Q: What is the starting design, and how does it sit?

A: It is an antibody Fv against a sigma factor-like helix-turn-helix DNA-binding protein from Mycolicibacter.

Target: MTTDDQARLRFDSASSALHRDLTPNRTTVAAALAQLSAEHRTLLHRAYYYGWSTEQIAVDLEIAEGSVKTQLHYALRTLQQTLRDMGPVP

Starting design: VH: QVQLVQSGAEVKKPGASVKVSCKASGYTFRIPEIHWVRQAPGQRLEWMGWILFKLGDTKYSQKFQGRVTITRDTSASTAYMELSSLRSEDTAVYYCAGRDKKKKSPPGFAYWGQGTLVTVSS VL: DIQMTQSPSTLSASVGDRVTITCRASQSIGNYLAWYQQKPGKAPKLLIYDASSLQSGVPSRFSGSGSGTEFTLTISSLQPDDFATYYCQQLLGFPATFGQGTKVEIK

This is the structural model for those sequences.
Amino acid sequence: MTTDDQARLRFDSASSALHRDLTPNRTTVAAALAQLSAEHRTLLHRAYYYGWSTEQIAVDLEIAEGSVKTQLHYALRTLQQTLRDMGPVP
Amino acid sequence: QVQLVQSGAEVKKPGASVKVSCKASGYTFRIPEIHWVRQAPGQRLEWMGWILFKLGDTKYSQKFQGRVTITRDTSASTAYMELSSLRSEDTAVYYCAGRDKKKKSPPGFAYWGQGTLVTVSS
Amino acid sequence: DIQMTQSPSTLSASVGDRVTITCRASQSIGNYLAWYQQKPGKAPKLLIYDASSLQSGVPSRFSGSGSGTEFTLTISSLQPDDFATYYCQQLLGFPATFGQGTKVEIK
Repeated sequence: MTTDDQARLRFDSASSALHRDLTPNRTTVAAALAQLSAEHRTLLHRAYYYGWSTEQIAVDLEIAEGSVKTQLHYALRTLQQTLRDMGPVP
Repeated sequence: QVQLVQSGAEVKKPGASVKVSCKASGYTFRIPEIHWVRQAPGQRLEWMGWILFKLGDTKYSQKFQGRVTITRDTSASTAYMELSSLRSEDTAVYYCAGRDKKKKSPPGFAYWGQGTLVTVSS
Repeated sequence: DIQMTQSPSTLSASVGDRVTITCRASQSIGNYLAWYQQKPGKAPKLLIYDASSLQSGVPSRFSGSGSGTEFTLTISSLQPDDFATYYCQQLLGFPATFGQGTKVEIK
């Protein structure tokens, strides 16, 4: 298994978890996305709402696919923290 | 500057197919995907699908799934949209459109072809 | 699918008027909204992307605002070149649906 395959598996797993955990509450995810940096928001928008792979996102943003995988990992962790910080509905 | 130039108007009978081309000229090879949008007379714009130009991957609106096929020829910088089993309500102007890649790829369609009128008449 | 509803469908105005067009989404779309101007026989022209960002080459009298489900396009002082039909479009996800349009006519 190559380094690219390992990075792709990590992204695909994270993307699948994001879809499973956040799909029923897409409005809340959209609000949390608005709080992220423009770079993180774009990555997550393409991955979560467009359903693009890291290769497709790399073509869109004109950056290396490995950089997409790394940045998407950090963007997802930031989104998860943002969702936790928003807390449960009162 | 980037131009999207489409093929000319078509007149078709019901049941036939039409294939519209969209050539990117003056382009610096920066359009990552081409979208297809149609507009029937007096109606709103309707998104039909996209193709990722480099990879060839497509996504179609469910309304057109099974009747629309979007392809491309990378060497000719050209995308194609084929619509089959034409009906009179498919009479519309068909546009190709693309995004401006500057400023971290905003999703708005900055570039539009001139439109191709497809008339479906008995 | 996300439905986009514009109001009004038609608006009569005079040169110099302030014009406001509203677009409503059936669910939150964040700021993933674009505005287009279309004149008869022509392709749409992008005015505003990301709800409020002015496209290059578009006059500063055009502005956009809103987020979530409610958005507005404002023309601060209507010019003769601005009589056209205006469309909003959501770009959160696919299908990337458009509003039904708002025709701005000479009063």

Numbering is sequential along each chain. The structures and the consequences of every replacement are computed, not measured. Light-chain CDR-L1 and CDR-L3 lie against the target's R41, H45, Y49 and Y50. Heavy-chain CDR-H2 covers target W52, Q56 and V59, while CDR-H3 reaches R46, D60 and E62. Each variant is compared with the parent, the best design so far.

Q: What does light-chain L91E + L92D do?

A: Predicted affinity falls sharply, and no reliable pose emerges. Both CDR-L3 leucines hydrogen-bond through their backbones to target H45, and L92 rests against target Y49. Burying two carboxylates here is probably costly.

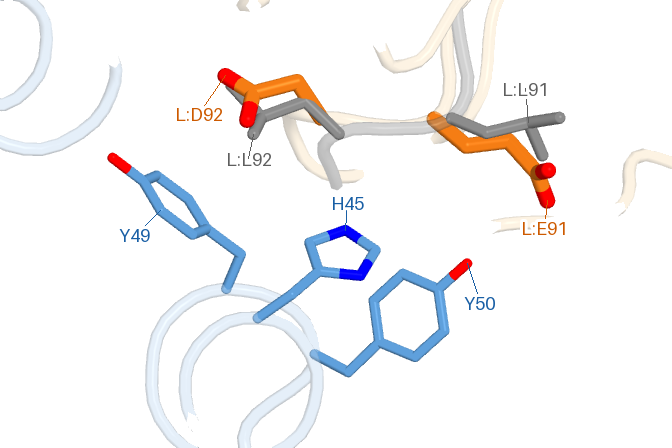
Light-chain L91E + L92D overlaid on the parent's pose near target H45, Y49 and Y50, with old side chains gray, new ones orange and target residues blue. In every panel, a dashed line is a polar contact in that particular model; the text counts only contacts that most of the models share.

Q: And heavy-chain P107L + light-chain Y32Q?

A: The modelled interaction gets weaker. Position 107 stays marginal, but glutamine only grazes target H45, whereas the tyrosine lies against R41 and H45. Heavy-chain S105 also loses its backbone hydrogen bond to target R46.

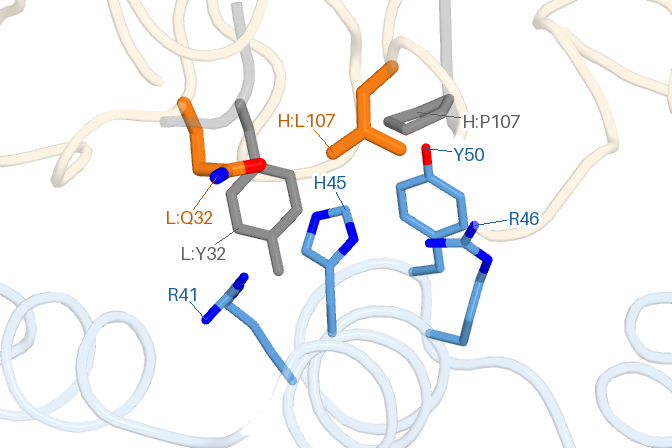
Heavy-chain P107L + light-chain Y32Q near target R41, H45, R46 and Y50.

Q: How does heavy-chain K104R + light-chain Y32G fare?

A: It is predicted to be severely damaging, leaving no dependable pose. K104 only brushes target T42 and arginine keeps its charge, so removing the tyrosine ring is the likelier cause.

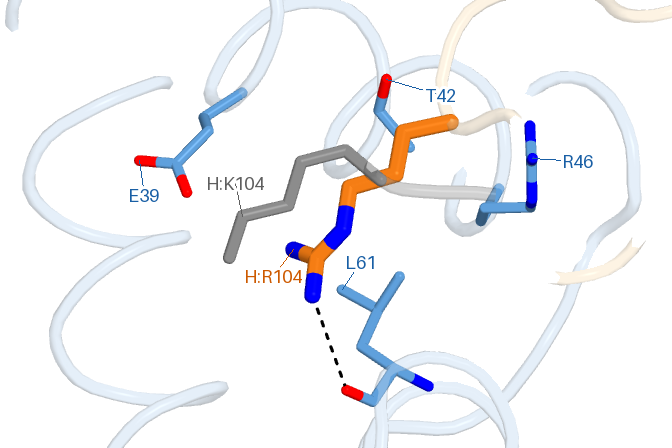
Heavy-chain K104R near target E39, T42, R46 and L61.

Q: What about heavy-chain L55K + R99I?

A: This is expected to reduce affinity greatly, and the pose becomes uncertain. Lysine puts charge where L55 covers target Q56 and V59, and isoleucine cannot make R99's salt bridge to target D60. Either could matter.

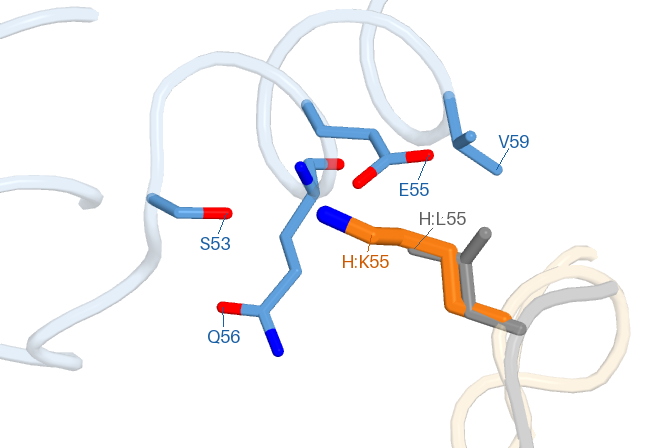
Heavy-chain L55K overlaid on the parent's pose near target E55, Q56 and V59.

Q: And light-chain Y32T + L92W?

A: The modelled interaction gets far weaker, with no settled pose. Threonine offers target R41 and H45 less surface, and tryptophan may crowd target Y49.

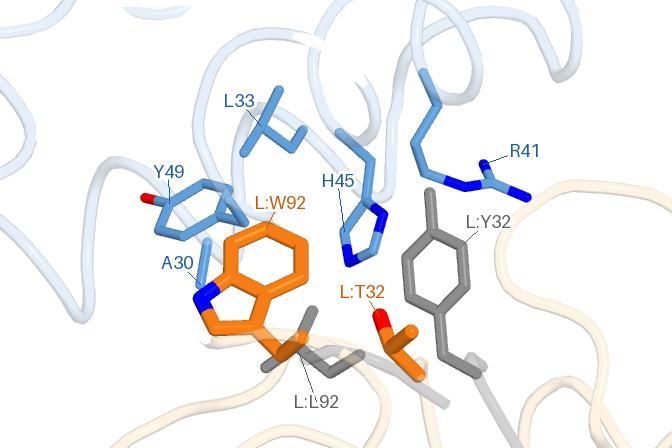
Light-chain Y32T + L92W near target R41, H45 and Y49.

Q: What happens with heavy-chain L52D?

A: Predicted affinity falls. The leucine lies on target W52 and Q56. In a different pose, aspartate instead forms a salt bridge with target R46 and hydrogen bonds with H45 and Y50. New polar contacts apparently do not compensate for abandoning the original arrangement.

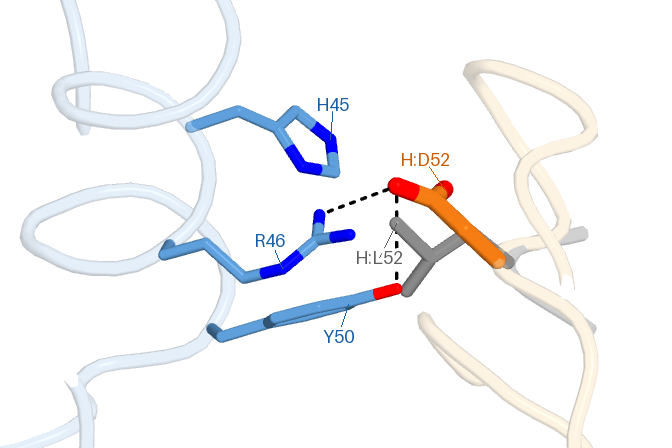
Heavy-chain L52D near target H45, R46 and Y50, with the parent overlaid on the new pose.

Q: And heavy-chain L52H + light-chain L92Y?

A: The pair is predicted to impair binding badly. Rings replace the leucines against target W52 and Y49, but without a trustworthy pose, contacts cannot identify the cause.

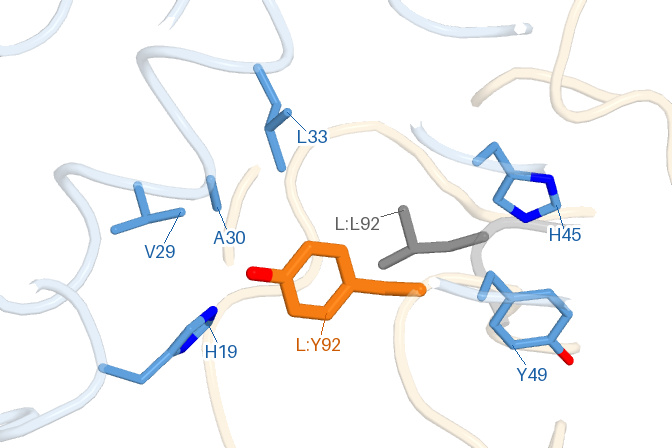
Light-chain L92Y near target L33, H45 and Y49.

Q: What of heavy-chain S105G + light-chain Y32L?

A: It is expected to reduce affinity. The backbone hydrogen bond from position 105 moves from target R46 to T42, and heavy-chain P106 gains contact with target H45. Leucine keeps the tyrosine's contact with H45 but misses R41, which may contribute.

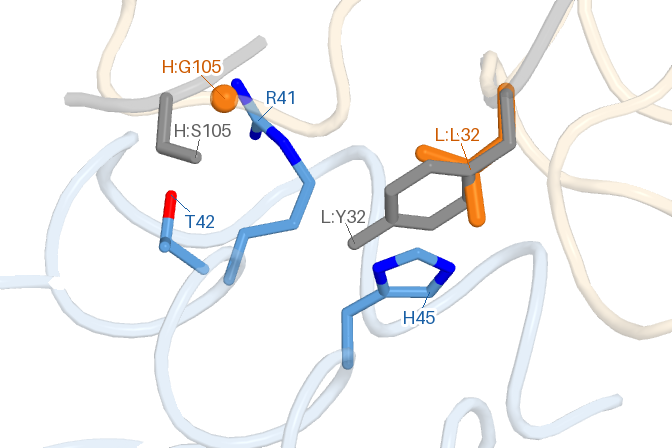
Heavy-chain S105G + light-chain Y32L near target R41, T42 and H45, with the parent overlaid on the new pose.

Q: What does heavy-chain R99I do alone?

A: Predicted affinity falls steeply, and no convincing pose remains. Although this CDR-H3 arginine sits near the like-charged target R46, its salt bridge to D60 appears to outweigh that repulsion.

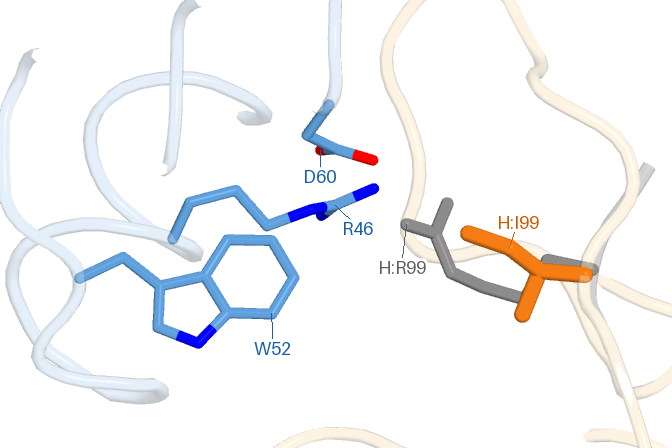
Heavy-chain R99I overlaid on the parent's pose near target R46, W52 and D60.

Q: And light-chain G30I?

A: It is predicted to improve binding. In CDR-L1, glycine hardly reaches target A30, whereas isoleucine nestles against A30, L33 and A34, probably burying an unused hydrophobic patch of helix. This variant becomes the parent.

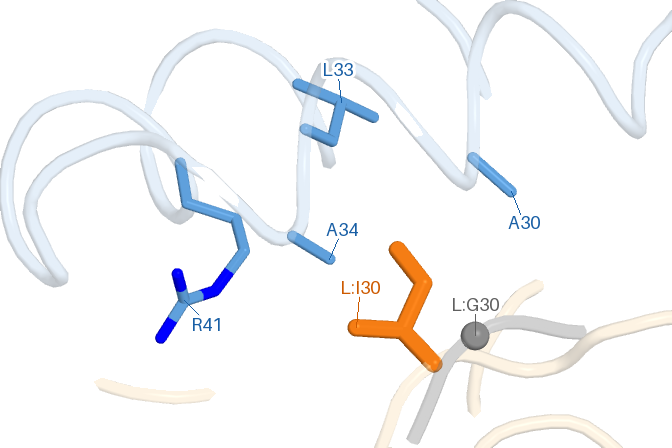
Light-chain G30I near target A30, L33 and A34.

Q: How about heavy-chain W50V + L52N?

A: It is predicted to be tolerated, with little change, so the parent stays. Valine loses the contact with target W52, and asparagine leaves W52 and Q56, merely skimming V59. The contacts do not explain why this costs so little.

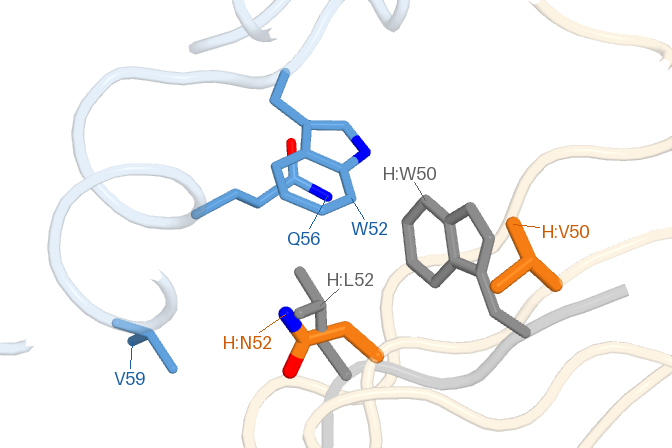
Heavy-chain W50V + L52N near target W52, Q56 and V59.

Q: And light-chain Y32D?

A: This is predicted to be highly damaging, with no credible pose. Aspartate might seem a natural partner for target R41, but it probably cannot replace a broad ring lying against R41 and H45.

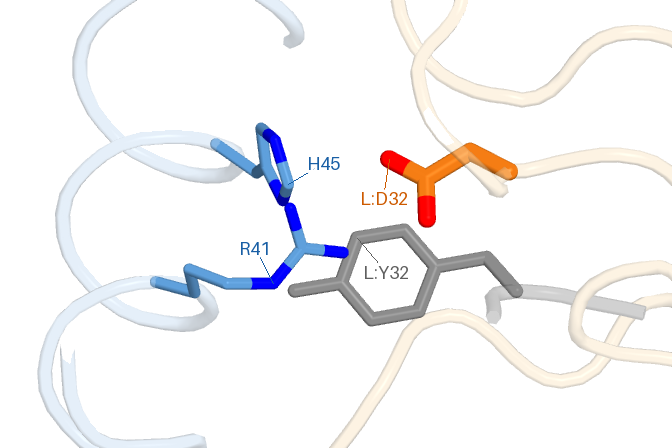
Light-chain Y32D near target R41 and H45.

Q: What about light-chain Y32S?

A: The modelled interaction gets weaker. Serine retains a hydroxyl but loses target R41 and scarcely meets H45, suggesting that tyrosine's ring and reach are what count.

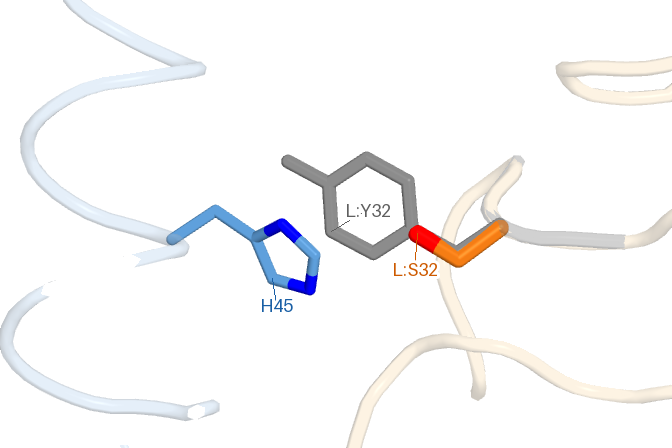
Light-chain Y32S near target H45, with the parent overlaid on the new pose.

Q: And light-chain L92Y alone?

A: It is predicted to impair binding. Tyrosine keeps leucine's contacts and adds packing with target L33 and a hydrogen bond to Y49. However, the pose shifts: light-chain I30 leaves target A30, light-chain F94 leaves target Y50, and heavy-chain K101 loses its salt bridge to target E62. The local gain seems to cost more elsewhere.

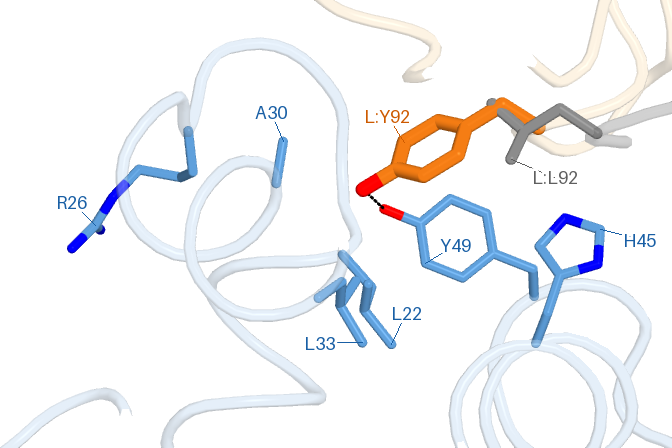
Light-chain L92Y near target A30, L33, H45 and Y49.

Q: What does heavy-chain L52M + light-chain G93Q do?

A: Predicted affinity rises. Flexible methionine keeps target W52 and Q56 and also reaches V59. Where glycine just brushes target Y50, glutamine lies against Y49 and hydrogen-bonds to R26. Either could be responsible, and both pass into the new parent.

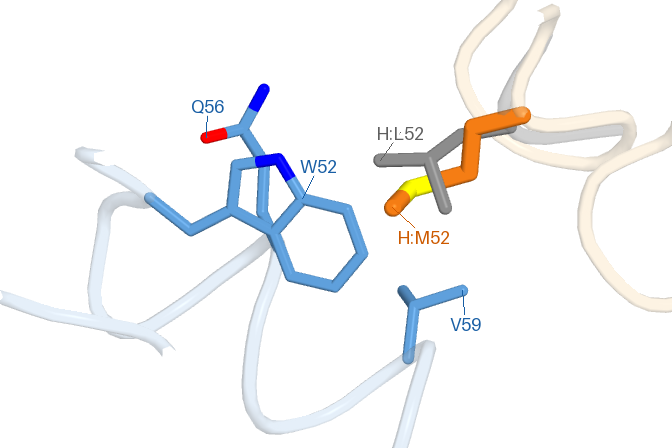
Heavy-chain L52M near target W52, Q56 and V59.

Q: And heavy-chain E33Q + S105T?

A: The pair is expected to enhance affinity. In CDR-H1, glutamate sits near the like-charged target D60, while neutral glutamine hydrogen-bonds to it and touches target W52. Position 105, marginal in this parent, remains so. Heavy-chain K104 gains a salt bridge to target E39 as K101 loses its bridge to E62. Relieved repulsion is a plausible explanation, though neither replacement is isolated. Both carry forward.

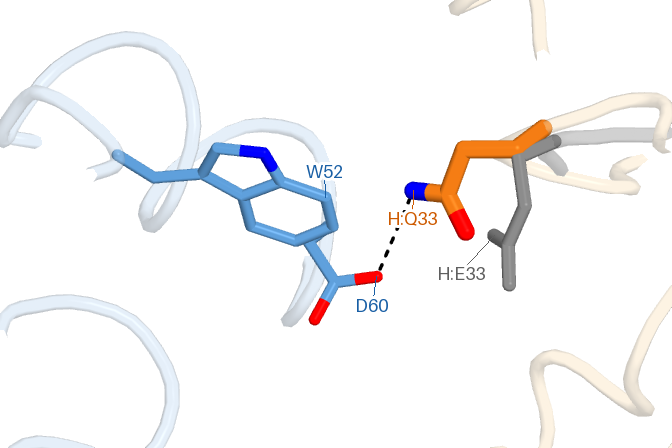
Heavy-chain E33Q near target W52 and D60.

Q: How does heavy-chain T28S + P106T fare?

A: Predicted affinity is essentially unchanged, and the parent stays. Position 28 makes no lasting contact either way, while T106 adds a hydrogen bond to target R46. Heavy-chain K104 swaps target E39 for E62 and the L61 backbone, and heavy-chain R30 loses its salt bridge to E62. These exchanges may cancel.

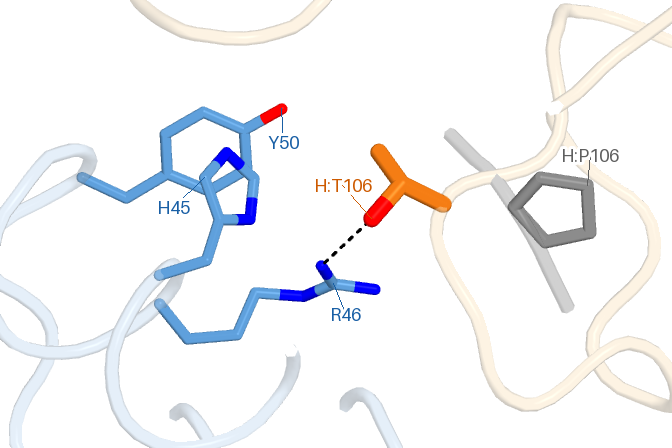
Heavy-chain P106T near target H45, R46 and Y50.

Q: And heavy-chain P32V + light-chain F94P?

A: It is predicted to be damaging. Position 94 still contacts target Y50, but valine largely loses P32's contact with target D60. Heavy-chain Q33 and R99 lose hydrogen bonds to D60, and heavy-chain K101 replaces R30 at target E62. Added packing against target Y50 and V59 apparently cannot compensate.

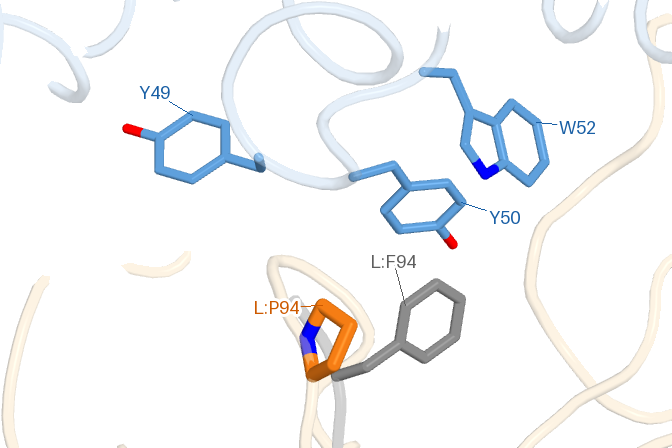
Light-chain F94P near target Y49, Y50 and W52.

Q: Which design is best overall?

A: The one carrying heavy-chain E33Q + L52M + S105T and light-chain G30I + G93Q. Its modelled interface is confident, and its predicted binding is far better than the starting design's.

Final design: VH: QVQLVQSGAEVKKPGASVKVSCKASGYTFRIPQIHWVRQAPGQRLEWMGWIMFKLGDTKYSQKFQGRVTITRDTSASTAYMELSSLRSEDTAVYYCAGRDKKKKTPPGFAYWGQGTLVTVSS VL: DIQMTQSPSTLSASVGDRVTITCRASQSIINYLAWYQQKPGKAPKLLIYDASSLQSGVPSRFSGSGSGTEFTLTISSLQPDDFATYYCQQLLQFPATFGQGTKVEIK

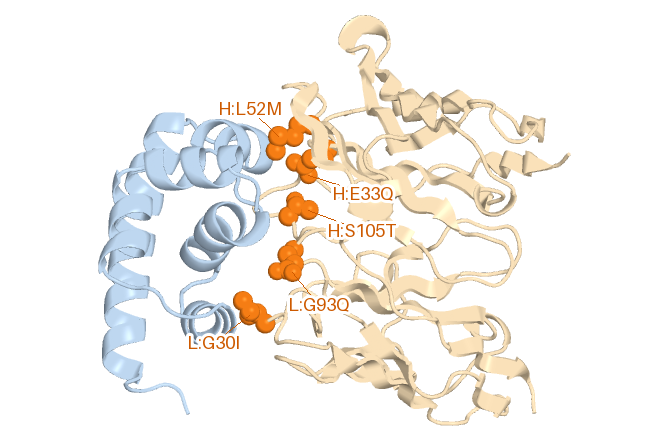
The whole final complex, with the target pale blue, the binder pale orange and side chains that differ from the start as orange spheres.

Q: What does this target want from a binder?

A: Among light-chain positions, the predictions favor a hydrophobic side chain at 30 against target A30, L33 and A34, and tyrosine at 32 against H45. They favor keeping the leucines at 91 and 92, whose backbones hydrogen-bond to H45. Light-chain Q93, reaching target R26, and F94, against Y50, complete this side, though neither is tested alone.

Among heavy-chain positions, they favor arginine at 99 for target D60, apparently supported by P32 and a neutral hydrogen-bonding residue at 33. Heavy-chain M52 and L55 supply nonpolar cover around target W52, Q56 and V59, although W50 and position 52 tolerate one paired replacement. The salt bridges to target E39 and E62 appear more interchangeable.

The predictions argue against smaller side chains at light-chain 32, aromatic bulk at light-chain 92, acids at light-chain 91 and 92 together or at heavy-chain 52, and losing heavy-chain R99. An extra contact is a poor bargain when it displaces the rest of the interface.